# Nanobody mutations at a loop site on CutA

A loop tyrosine, flanked by a serine and a glutamate, marks this site on the divalent-cation tolerance protein CutA from Bacillota. The site also includes two strand tryptophans, an isoleucine and charged helical residues. The binder is a 118-residue nanobody.

Target sequence: MKYCMIEVAFGIKKEANKAVDELLNKRLVASCQILESNSIWNWKQKREQSKEYIVLMKTQFYLQNKIYNVIKNIHSYECFEFAVFELSSCNEDYLNWIESETNK

Starting nanobody: QVQLVESGGGLVQAGGSLRLSCAASGSISRFSLLGWYRQAPGKERELVAAIVTKNGVTYYADSVKGRFTISRDNAKNTVYLQMNSLKPEDTAVYYCAARRDYFDPFYWGQGTQVTVSS

This is the structural model for those sequences.
């Protein structure tokens, strides 16, 4: 049984909120945290930055494709940050809770 | 390469209306996100309204919901903000914004001043 954290970036807070609400309602994620970030990158030899909203999801690894499809339907960007981090270890009580909230 | 030019700002009495326009130098249909932001003196720039081009979904700041309407005209490459029932707290510089996709930065206009007197 594999568990993961999934990270997705949104440009608009209300879009992140819509995604979190749908994922929780569909029981695809056990919990989400939304963090405000200052994203920084290079674009055509210029340093760019933008406020973004990072959603951290805790869920079972096998659900990642269903989660991706929900995010894709909501996300304004055609290419968006979607990163899956497998949990190498986590306390058993929390893993049991993830399974109970996402299994079905 | 992408230029955005706002117009339609000005002085208006509380309860009044204004319509802001943003003319783009190219097709607005190639952007994934179009929007309006505002910045009042001493405050951070905040999202007022946005429209997602692929499905037409709109988002509004809670403070303007029901009073402001974002729209677009792809043939004229123009984004609009209809502002009704204006309040003194709506006083700010309003910026047109566009994002093509994740890798591009936000493109910003120069801003247009909106002042709402009591």
């Amino acid at each position: 049984m594999k568990y993961c954290m999934i990270e997705v970036a949104f440009g608009i807070k209300k879009e992140a909120n819509k995604a979190v609400d749908e994922l929780l309602n569909k029981r695809l994620v056990a919990s989400c945290q939304i963090l405000e970030s200052n994203s920084i990158w290079n674009w055509k030899q210029k340093r760019e930055q933008s406020k973004e909203y990072i959603v951290l999801m805790k869920t079972q690894f096998y659900l990642q494709n269903k989660i991706y499809n929900v995010i894709k339907n909501i996300h304004s960007y055609e290419c968006f940050e979607f990163a899956v981090f497998e949990l190498s270890s986590c306390n058993e009580d929390y893993l049991n809770w993830i399974e109970s909230e996402t299994n079905k | 390469q992408v230029q955005l030019v706002e117009s339609g700002g000005g002085l208006v009495q509380a309860g009044g209306s204004l319509r802001l326009s943003c003319a783009a130098s190219g097709s607005i249909s190639r952007f994934s996100l179009l929007g309006w932001y505002r910045q009042a003196p001493g405050k951070e720039r905040e999202l007022v309204a946005a429209i997602v081009t692929k499905n037409g979904v709109t988002y509004y700041a809670d403070s303007v919901k029901g009073r402001f309407t974002i729209s677009r005209d792809n043939a004229k490459n123009t984004v609009y903000l209809q502002m009704n029932s204006l309040k003194p707290e709506d006083t700010a510089v309003y910026y047109c914004a566009a994002r093509r996709d994740y890798f591009d930065p936000f493109y910003w206009g120069q801003g247009t001043q909106v002042t709402v007197s009591s």

All structures and effects here come from computational prediction, and real binding may differ. Numbering is sequential along each chain, with no antibody scheme. Each variant is made from the current lead, initially the starting nanobody, and compared with it. Mutated residues are always the binder's.

## p.Ser32Gly

Ser32 in CDR1 grazes target Ser76 and Tyr77. In summary, predicted binding shows no clear change, and the mutation is not kept.

Gly32 still brushes target Ser76. CDR3 gains a salt bridge to target Glu52 and exchanges some hydrogen bonds for others, so gains and losses may cancel.

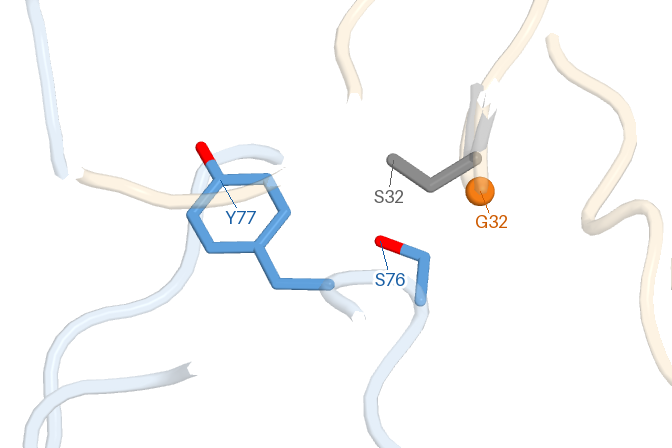
Close-up of p.Ser32Gly, with the old side chain in gray, the new residue in orange and target Ser76 and Tyr77 in blue. The close-ups each come from a single predicted structure, whose polar contacts are dashed; the text counts only contacts that most of the models share.

## p.Asp101Trp

Asp101 in CDR3 hydrogen-bonds to the backbone of target Cys79. Computed affinity declines sharply relative to the current lead.

Trp101 only skims target Glu78. A small carboxylate can accept a hydrogen bond from a backbone amide, a job the bulky indole presumably cannot take over.

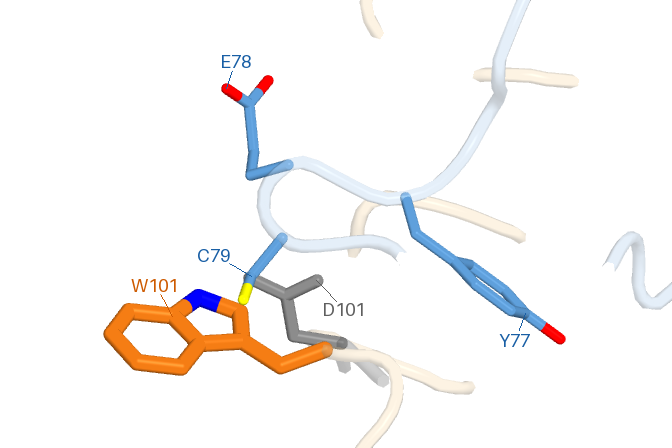
The p.Asp101Trp site with target Tyr77, Glu78 and Cys79.

## p.Tyr59Asp

Tyr59 in CDR2 lies against target Lys14 and Glu15. The variant's predicted affinity is far lower than the current lead's.

No reliable binding pose emerges. Aspartate probably loses the ring's packing while bringing negative charge near target Glu15.

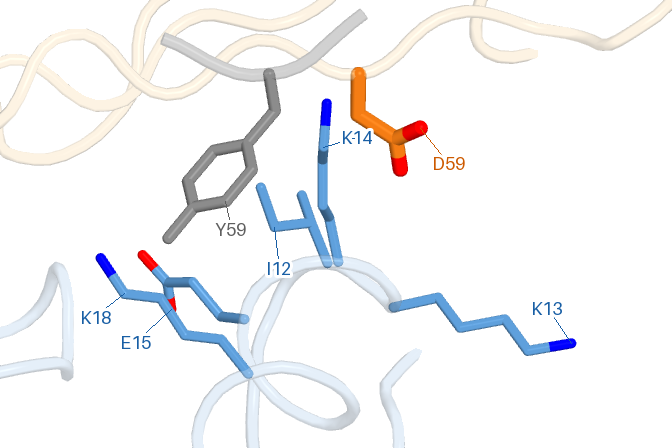
The p.Tyr59Asp site with target Ile12, Lys14, Glu15 and Lys18.

## p.Tyr59Ile

A branched hydrocarbon replaces the same ring beside target Lys14 and Glu15. This is expected to impair binding severely.

The nanobody again has no dependable placement. Hydrophobicity alone seems insufficient, perhaps because isoleucine lacks tyrosine's reach and flat face.

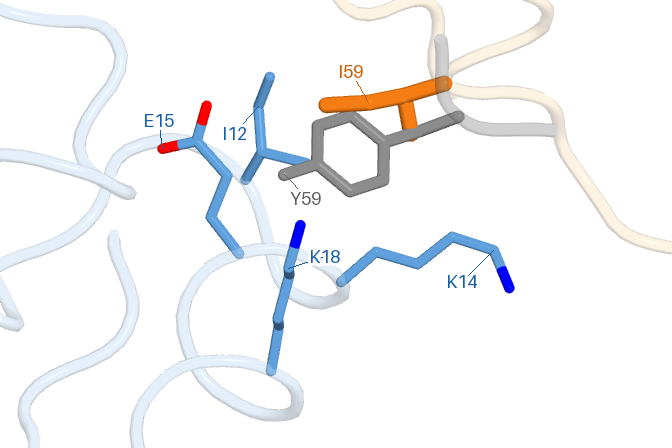
Target Ile12, Lys14, Glu15 and Lys18 around p.Tyr59Ile.

## p.Asn55Gly

Asn55 in CDR2 makes glancing contact with target Asn73. The direction of predicted binding is downward, so asparagine stays.

Gly55 has no lasting target contact. Binder Asp104 leaves target Trp43, although packing appears elsewhere. The contacts give no clear explanation, but glycine may loosen the loop.

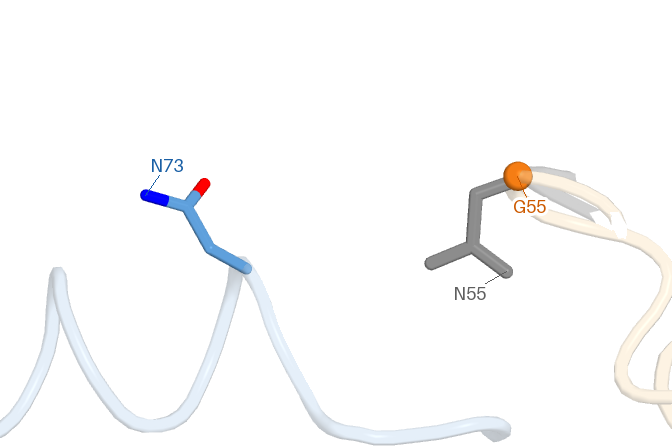
The p.Asn55Gly site beside target Asn73.

## p.Ser32Leu

Leucine replaces the small serine that lightly meets target Ser76 and Tyr77. Modelled affinity drops steeply relative to the current lead.

The bound arrangement becomes uncertain. Since glycine is tolerated here, a shortage of room is the likely cause.

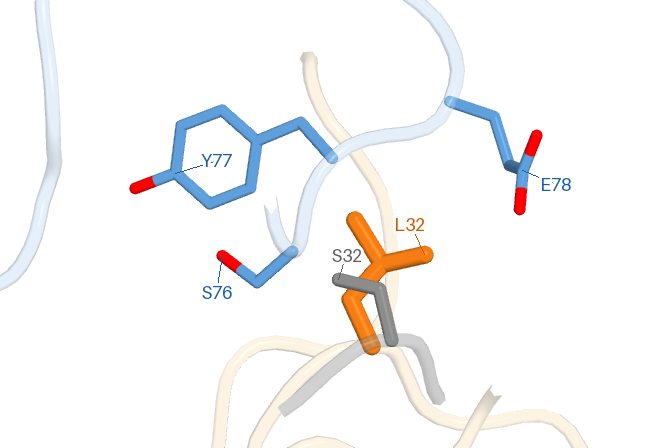
The p.Ser32Leu site with target Ser76, Tyr77 and Glu78.

## p.Val57Thr

Val57 in CDR2 just reaches target Lys18. Predicted affinity appears about the same as the current lead's, and valine is retained.

Thr57 keeps that faint contact, and binder Ser32 settles against target Tyr77. This peripheral position apparently accepts a polar residue of similar shape.

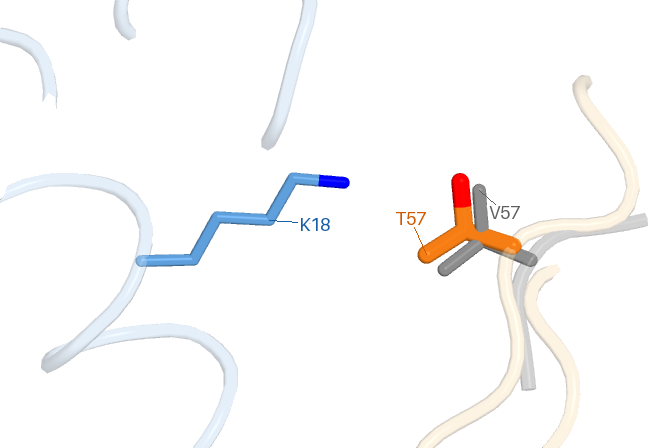
The p.Val57Thr site beside target Lys18.

## p.Arg99Met/p.Asp101Gln/p.Tyr102Asp/p.Phe106Val

In CDR3, Arg99, Asp101 and Tyr102 hydrogen-bond to target Tyr77, the Cys79 backbone and Glu81, respectively. Arg99 and Tyr102 also rest on target Tyr77, which Phe106 grazes along with target Ser50. Together, the mutations are predicted to weaken binding greatly.

No trustworthy pose results. Removing several hydrogen-bonding side chains may undo the grip on the target loop, but no single mutation can be blamed.

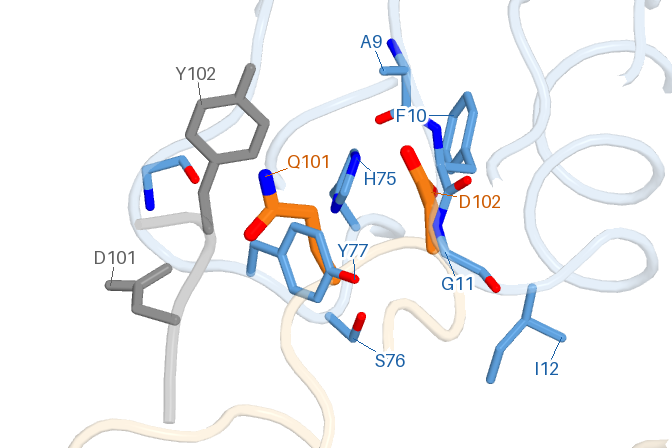
The p.Asp101Gln/p.Tyr102Asp pair, laid onto the earlier design's pose, near target Ile12, Ser76, Tyr77 and Cys79.

## p.Tyr59His

Histidine puts a smaller aromatic ring where Tyr59 meets target Lys14 and Glu15. In short, predicted binding moves far downward.

The complex cannot be modelled with confidence. An aromatic ring as such seems not to suffice, and tyrosine's larger, less polar surface may be what counts.

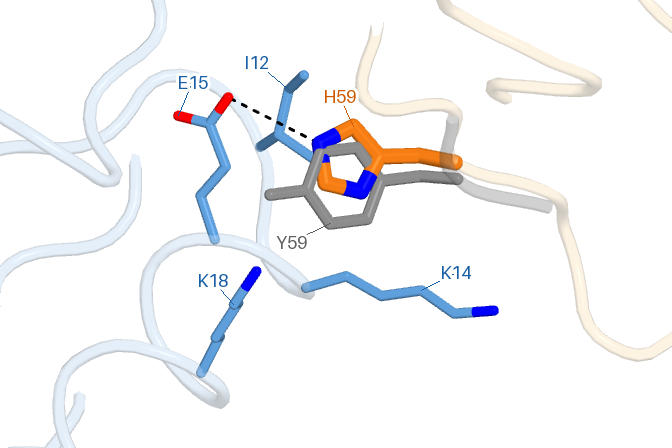
Target Ile12, Lys14, Glu15 and Lys18 around p.Tyr59His.

## p.Arg99Lys

Arg99 both leans on target Tyr77 and hydrogen-bonds to it. Computed affinity improves, and this variant becomes the current lead.

Lys99 keeps the packing without the hydrogen bond, while binder Tyr59 gains contact with target Ile12. That bond is apparently dispensable, and a slimmer side chain of the same charge may fit better against the ring.

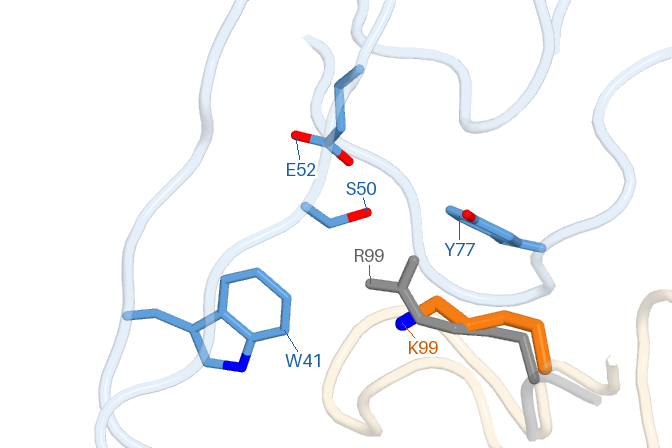
The p.Arg99Lys site with target Trp41, Ser50, Glu52 and Tyr77.

## p.Phe106Trp

Phe106 has only marginal contact with target Ser50 and Tyr77. The variant's predicted affinity is higher, so the mutation joins p.Arg99Lys in the current lead.

Trp106 packs against target Ile12. The larger ring plausibly spans a gap to this hydrophobic side chain, which binder Leu33, Leu47 and Tyr59 already touch.

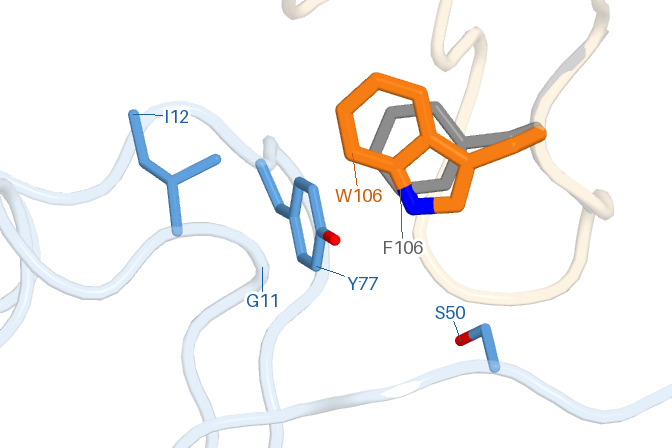
The p.Phe106Trp site with target Gly11, Ile12, Ser50 and Tyr77.

## p.Tyr59Arg

In the current lead, Tyr59 covers target Ile12, Lys14, Glu15 and Lys18. Arginine is expected to harm binding badly.

No convincing pose is found. Although arginine could pair with target Glu15, it lacks tyrosine's ring and may be repelled by the neighboring lysines.

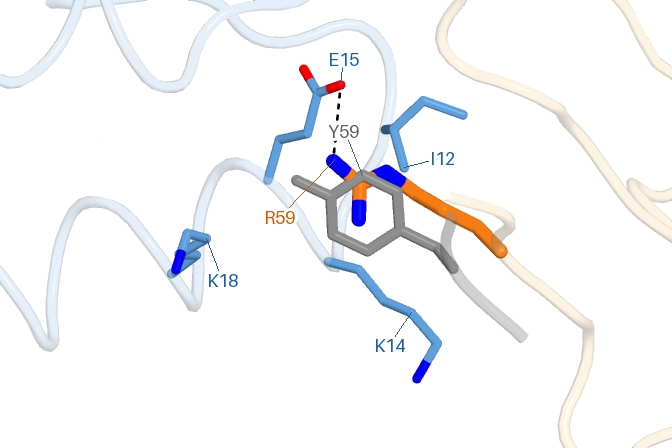
Target Ile12, Lys14, Glu15 and Lys18 around p.Tyr59Arg.

## p.Tyr107Trp

Tyr107, at the end of CDR3, brushes target Trp43. Modelled affinity is on par with the current lead, which stays unchanged.

Trp107 makes fuller contact with target Trp43. This may add little because binder Asp104 and Pro105 already lie against that ring.

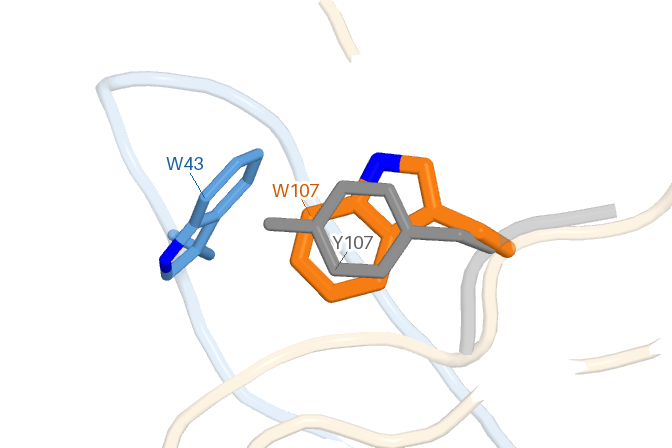
The p.Tyr107Trp site beside target Trp43.

## p.Lys99Met/p.Tyr102Phe/p.Asp104Leu/p.Tyr107Met

Lys99 rests on target Tyr77, and Tyr102 contacts target Tyr77, Cys79 and Glu81, hydrogen-bonding to the last. Asp104 lies against target Trp43, which Tyr107 skims. Predicted affinity is much lower than the current lead's.

The pose is unresolved. Losing two charges and the hydroxyl at position 102 may disturb CDR3, though the individual effects cannot be separated.

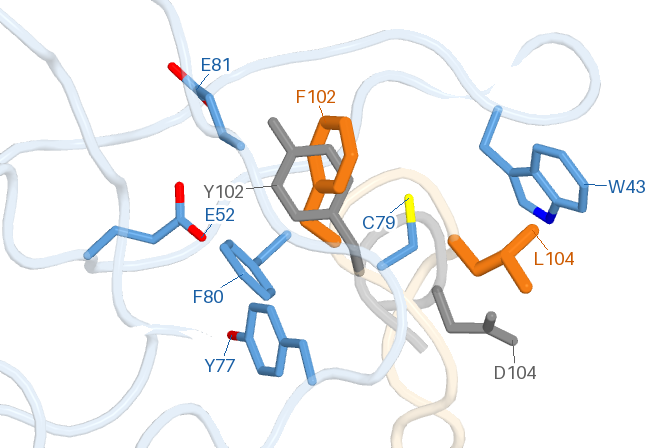
The p.Tyr102Phe/p.Asp104Leu pair with target Trp43, Tyr77, Cys79 and Glu81.

## p.Asn55Pro/p.Lys99Tyr/p.Tyr102Gln/p.Tyr107Asn

Asn55 and Tyr107 lightly touch target Asn73 and Trp43, respectively. Lys99 and Tyr102 share target Tyr77, and Tyr102 also engages target Cys79 and Glu81. The combination is predicted to impair binding heavily.

No clear docking arrangement remains. Proline may distort CDR2, or the changes at 99 and 102 may spoil the fit around target Tyr77.

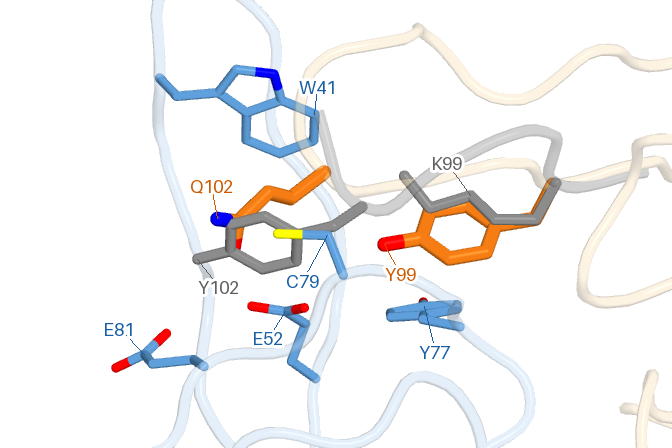
The p.Lys99Tyr/p.Tyr102Gln pair, laid onto the earlier design's pose, near target Trp41, Tyr77, Cys79 and Glu81.

## p.Val52Arg

Val52 in CDR2 sits against target Ser76. The predicted direction for binding is steeply downward.

Arg52 keeps that contact and hydrogen-bonds to the target backbone at Asn73 and His75. However, binder Lys54 loses its bonds to the backbone of target Lys72 and His75, and binder Tyr59 leaves target Lys18. Arginine seems to displace a better-placed neighbor.

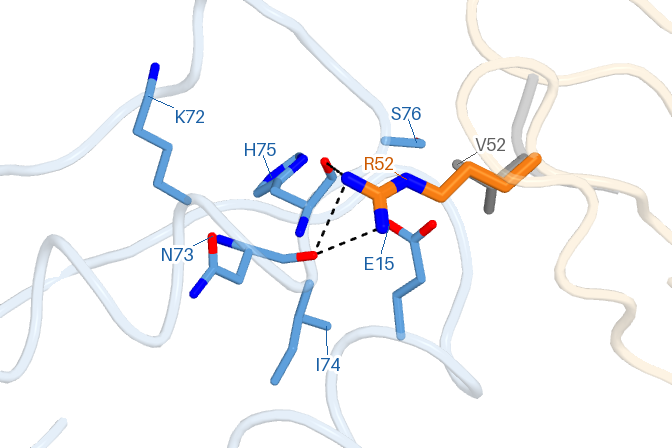
The p.Val52Arg site with target Lys72, Asn73, His75 and Ser76.

## p.Thr53Arg/p.Arg100Lys/p.Phe103Gly/p.Asp104Phe

Thr53 in CDR2 and Arg100 in CDR3 have no persistent target contact. Phe103 touches target Cys79 and bonds through its own backbone to target Trp41, while Asp104 rests on target Trp43. Computed affinity improves, and all four mutations enter the current lead.

Arg53 forms a salt bridge with target Glu78, and Phe104 offers target Trp43 an aromatic partner. Gly103 preserves the backbone bond, and Lys100 stays unengaged. Binder Ser32, Lys54 and Asp101 also gain contacts with the target loop. Charge pairing and ring packing are plausible contributors, but neither is tested alone.

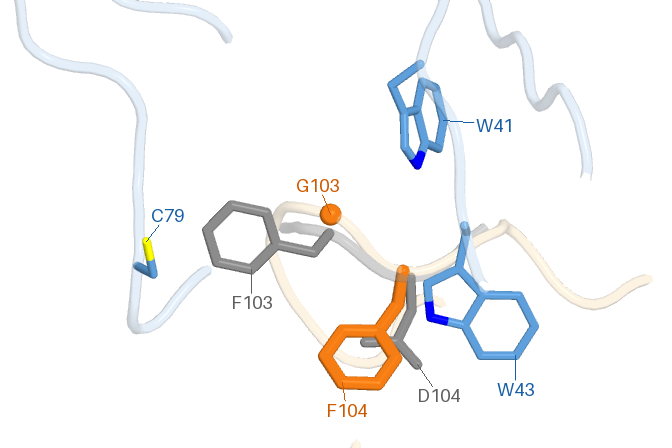
The p.Phe103Gly/p.Asp104Phe pair with target Trp41, Trp43 and Cys79.

## p.Leu33His/p.Val57Ala/p.Asp101Thr/p.Tyr102Val

Leu33 in CDR1 contacts target Ile12 and Ser76, and Val57 grazes target Lys18. Asp101 lies along target Tyr77, Glu78 and Cys79, bonding to the backbone of the latter two. Tyr102 touches target Cys79 and bonds to target Glu81. Predicted affinity is far below the current lead's.

His33 retains only target Ile12, and Ala57 disengages. Thr101 and Val102 hold only target Cys79, while binder Phe104 loses target Trp43. The decline may reflect these accumulated losses.

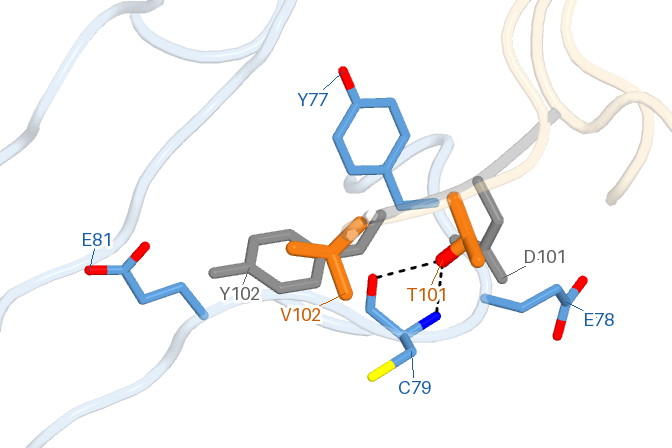
The p.Asp101Thr/p.Tyr102Val pair with target Tyr77, Glu78, Cys79 and Glu81.

## p.Leu33Arg

Arginine replaces the leucine spanning target Ile12 and Ser76. This is expected to weaken binding greatly, and leucine stays.

Arg33 contacts target Gly11, Ile12 and Tyr77 and hydrogen-bonds to target Ser76 and Tyr77. Yet binder Ser32 loses its bond to target Ser76, and binder Leu47 and Tyr59 lose target Ile12 and Lys18, respectively. Crowding a charge into this hydrophobic cluster probably costs more than the new bonds return.

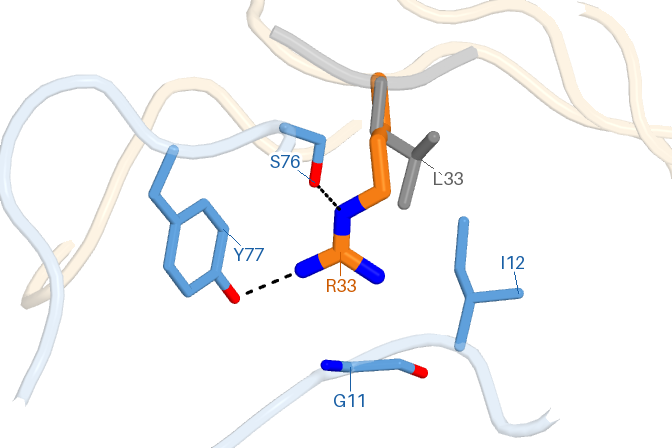
The p.Leu33Arg site with target Gly11, Ile12, Ser76 and Tyr77.

## The resulting design and the site's preferences

The best design carries p.Thr53Arg/p.Arg99Lys/p.Arg100Lys/p.Phe103Gly/p.Asp104Phe/p.Phe106Trp. It is predicted to bind far better than the starting nanobody, with a confidently modelled interface.

Final sequence: QVQLVESGGGLVQAGGSLRLSCAASGSISRFSLLGWYRQAPGKERELVAAIVRKNGVTYYADSVKGRFTISRDNAKNTVYLQMNSLKPEDTAVYYCAAKKDYGFPWYWGQGTQVTVSS

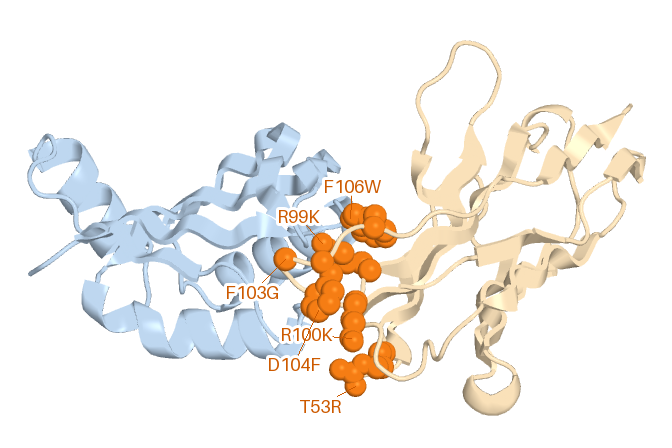
The whole final complex, with the target in pale blue, the binder in pale orange and side chains that differ from the start as orange spheres.

The predictions favor hydrophobic cover for target Ile12, supplied by binder Leu33, Leu47, Tyr59 and Trp106. Tyr59 also lies across the adjoining target helix, and aspartate, isoleucine, histidine and arginine all fail to replace it.

Along the target stretch from Lys72 to Glu81, they favor a small residue at binder position 32, compact valine at 52 and lysine over arginine at 99. Binder Lys54 and Asp101 supply hydrogen bonds to the target backbone. Binder Tyr102 looks worth keeping, since every variant replacing it fares much worse, although always alongside other mutations. Arginine at 53 facing target Glu78, glycine at 103 and phenylalanine at 104 against target Trp43 are supported only as a group, together with Lys100.

The predictions disfavor bulk at binder positions 32 and 101, glycine at 55, and arginine at 33 or 52, where added hydrogen bonds come at the expense of the neighbors' contacts.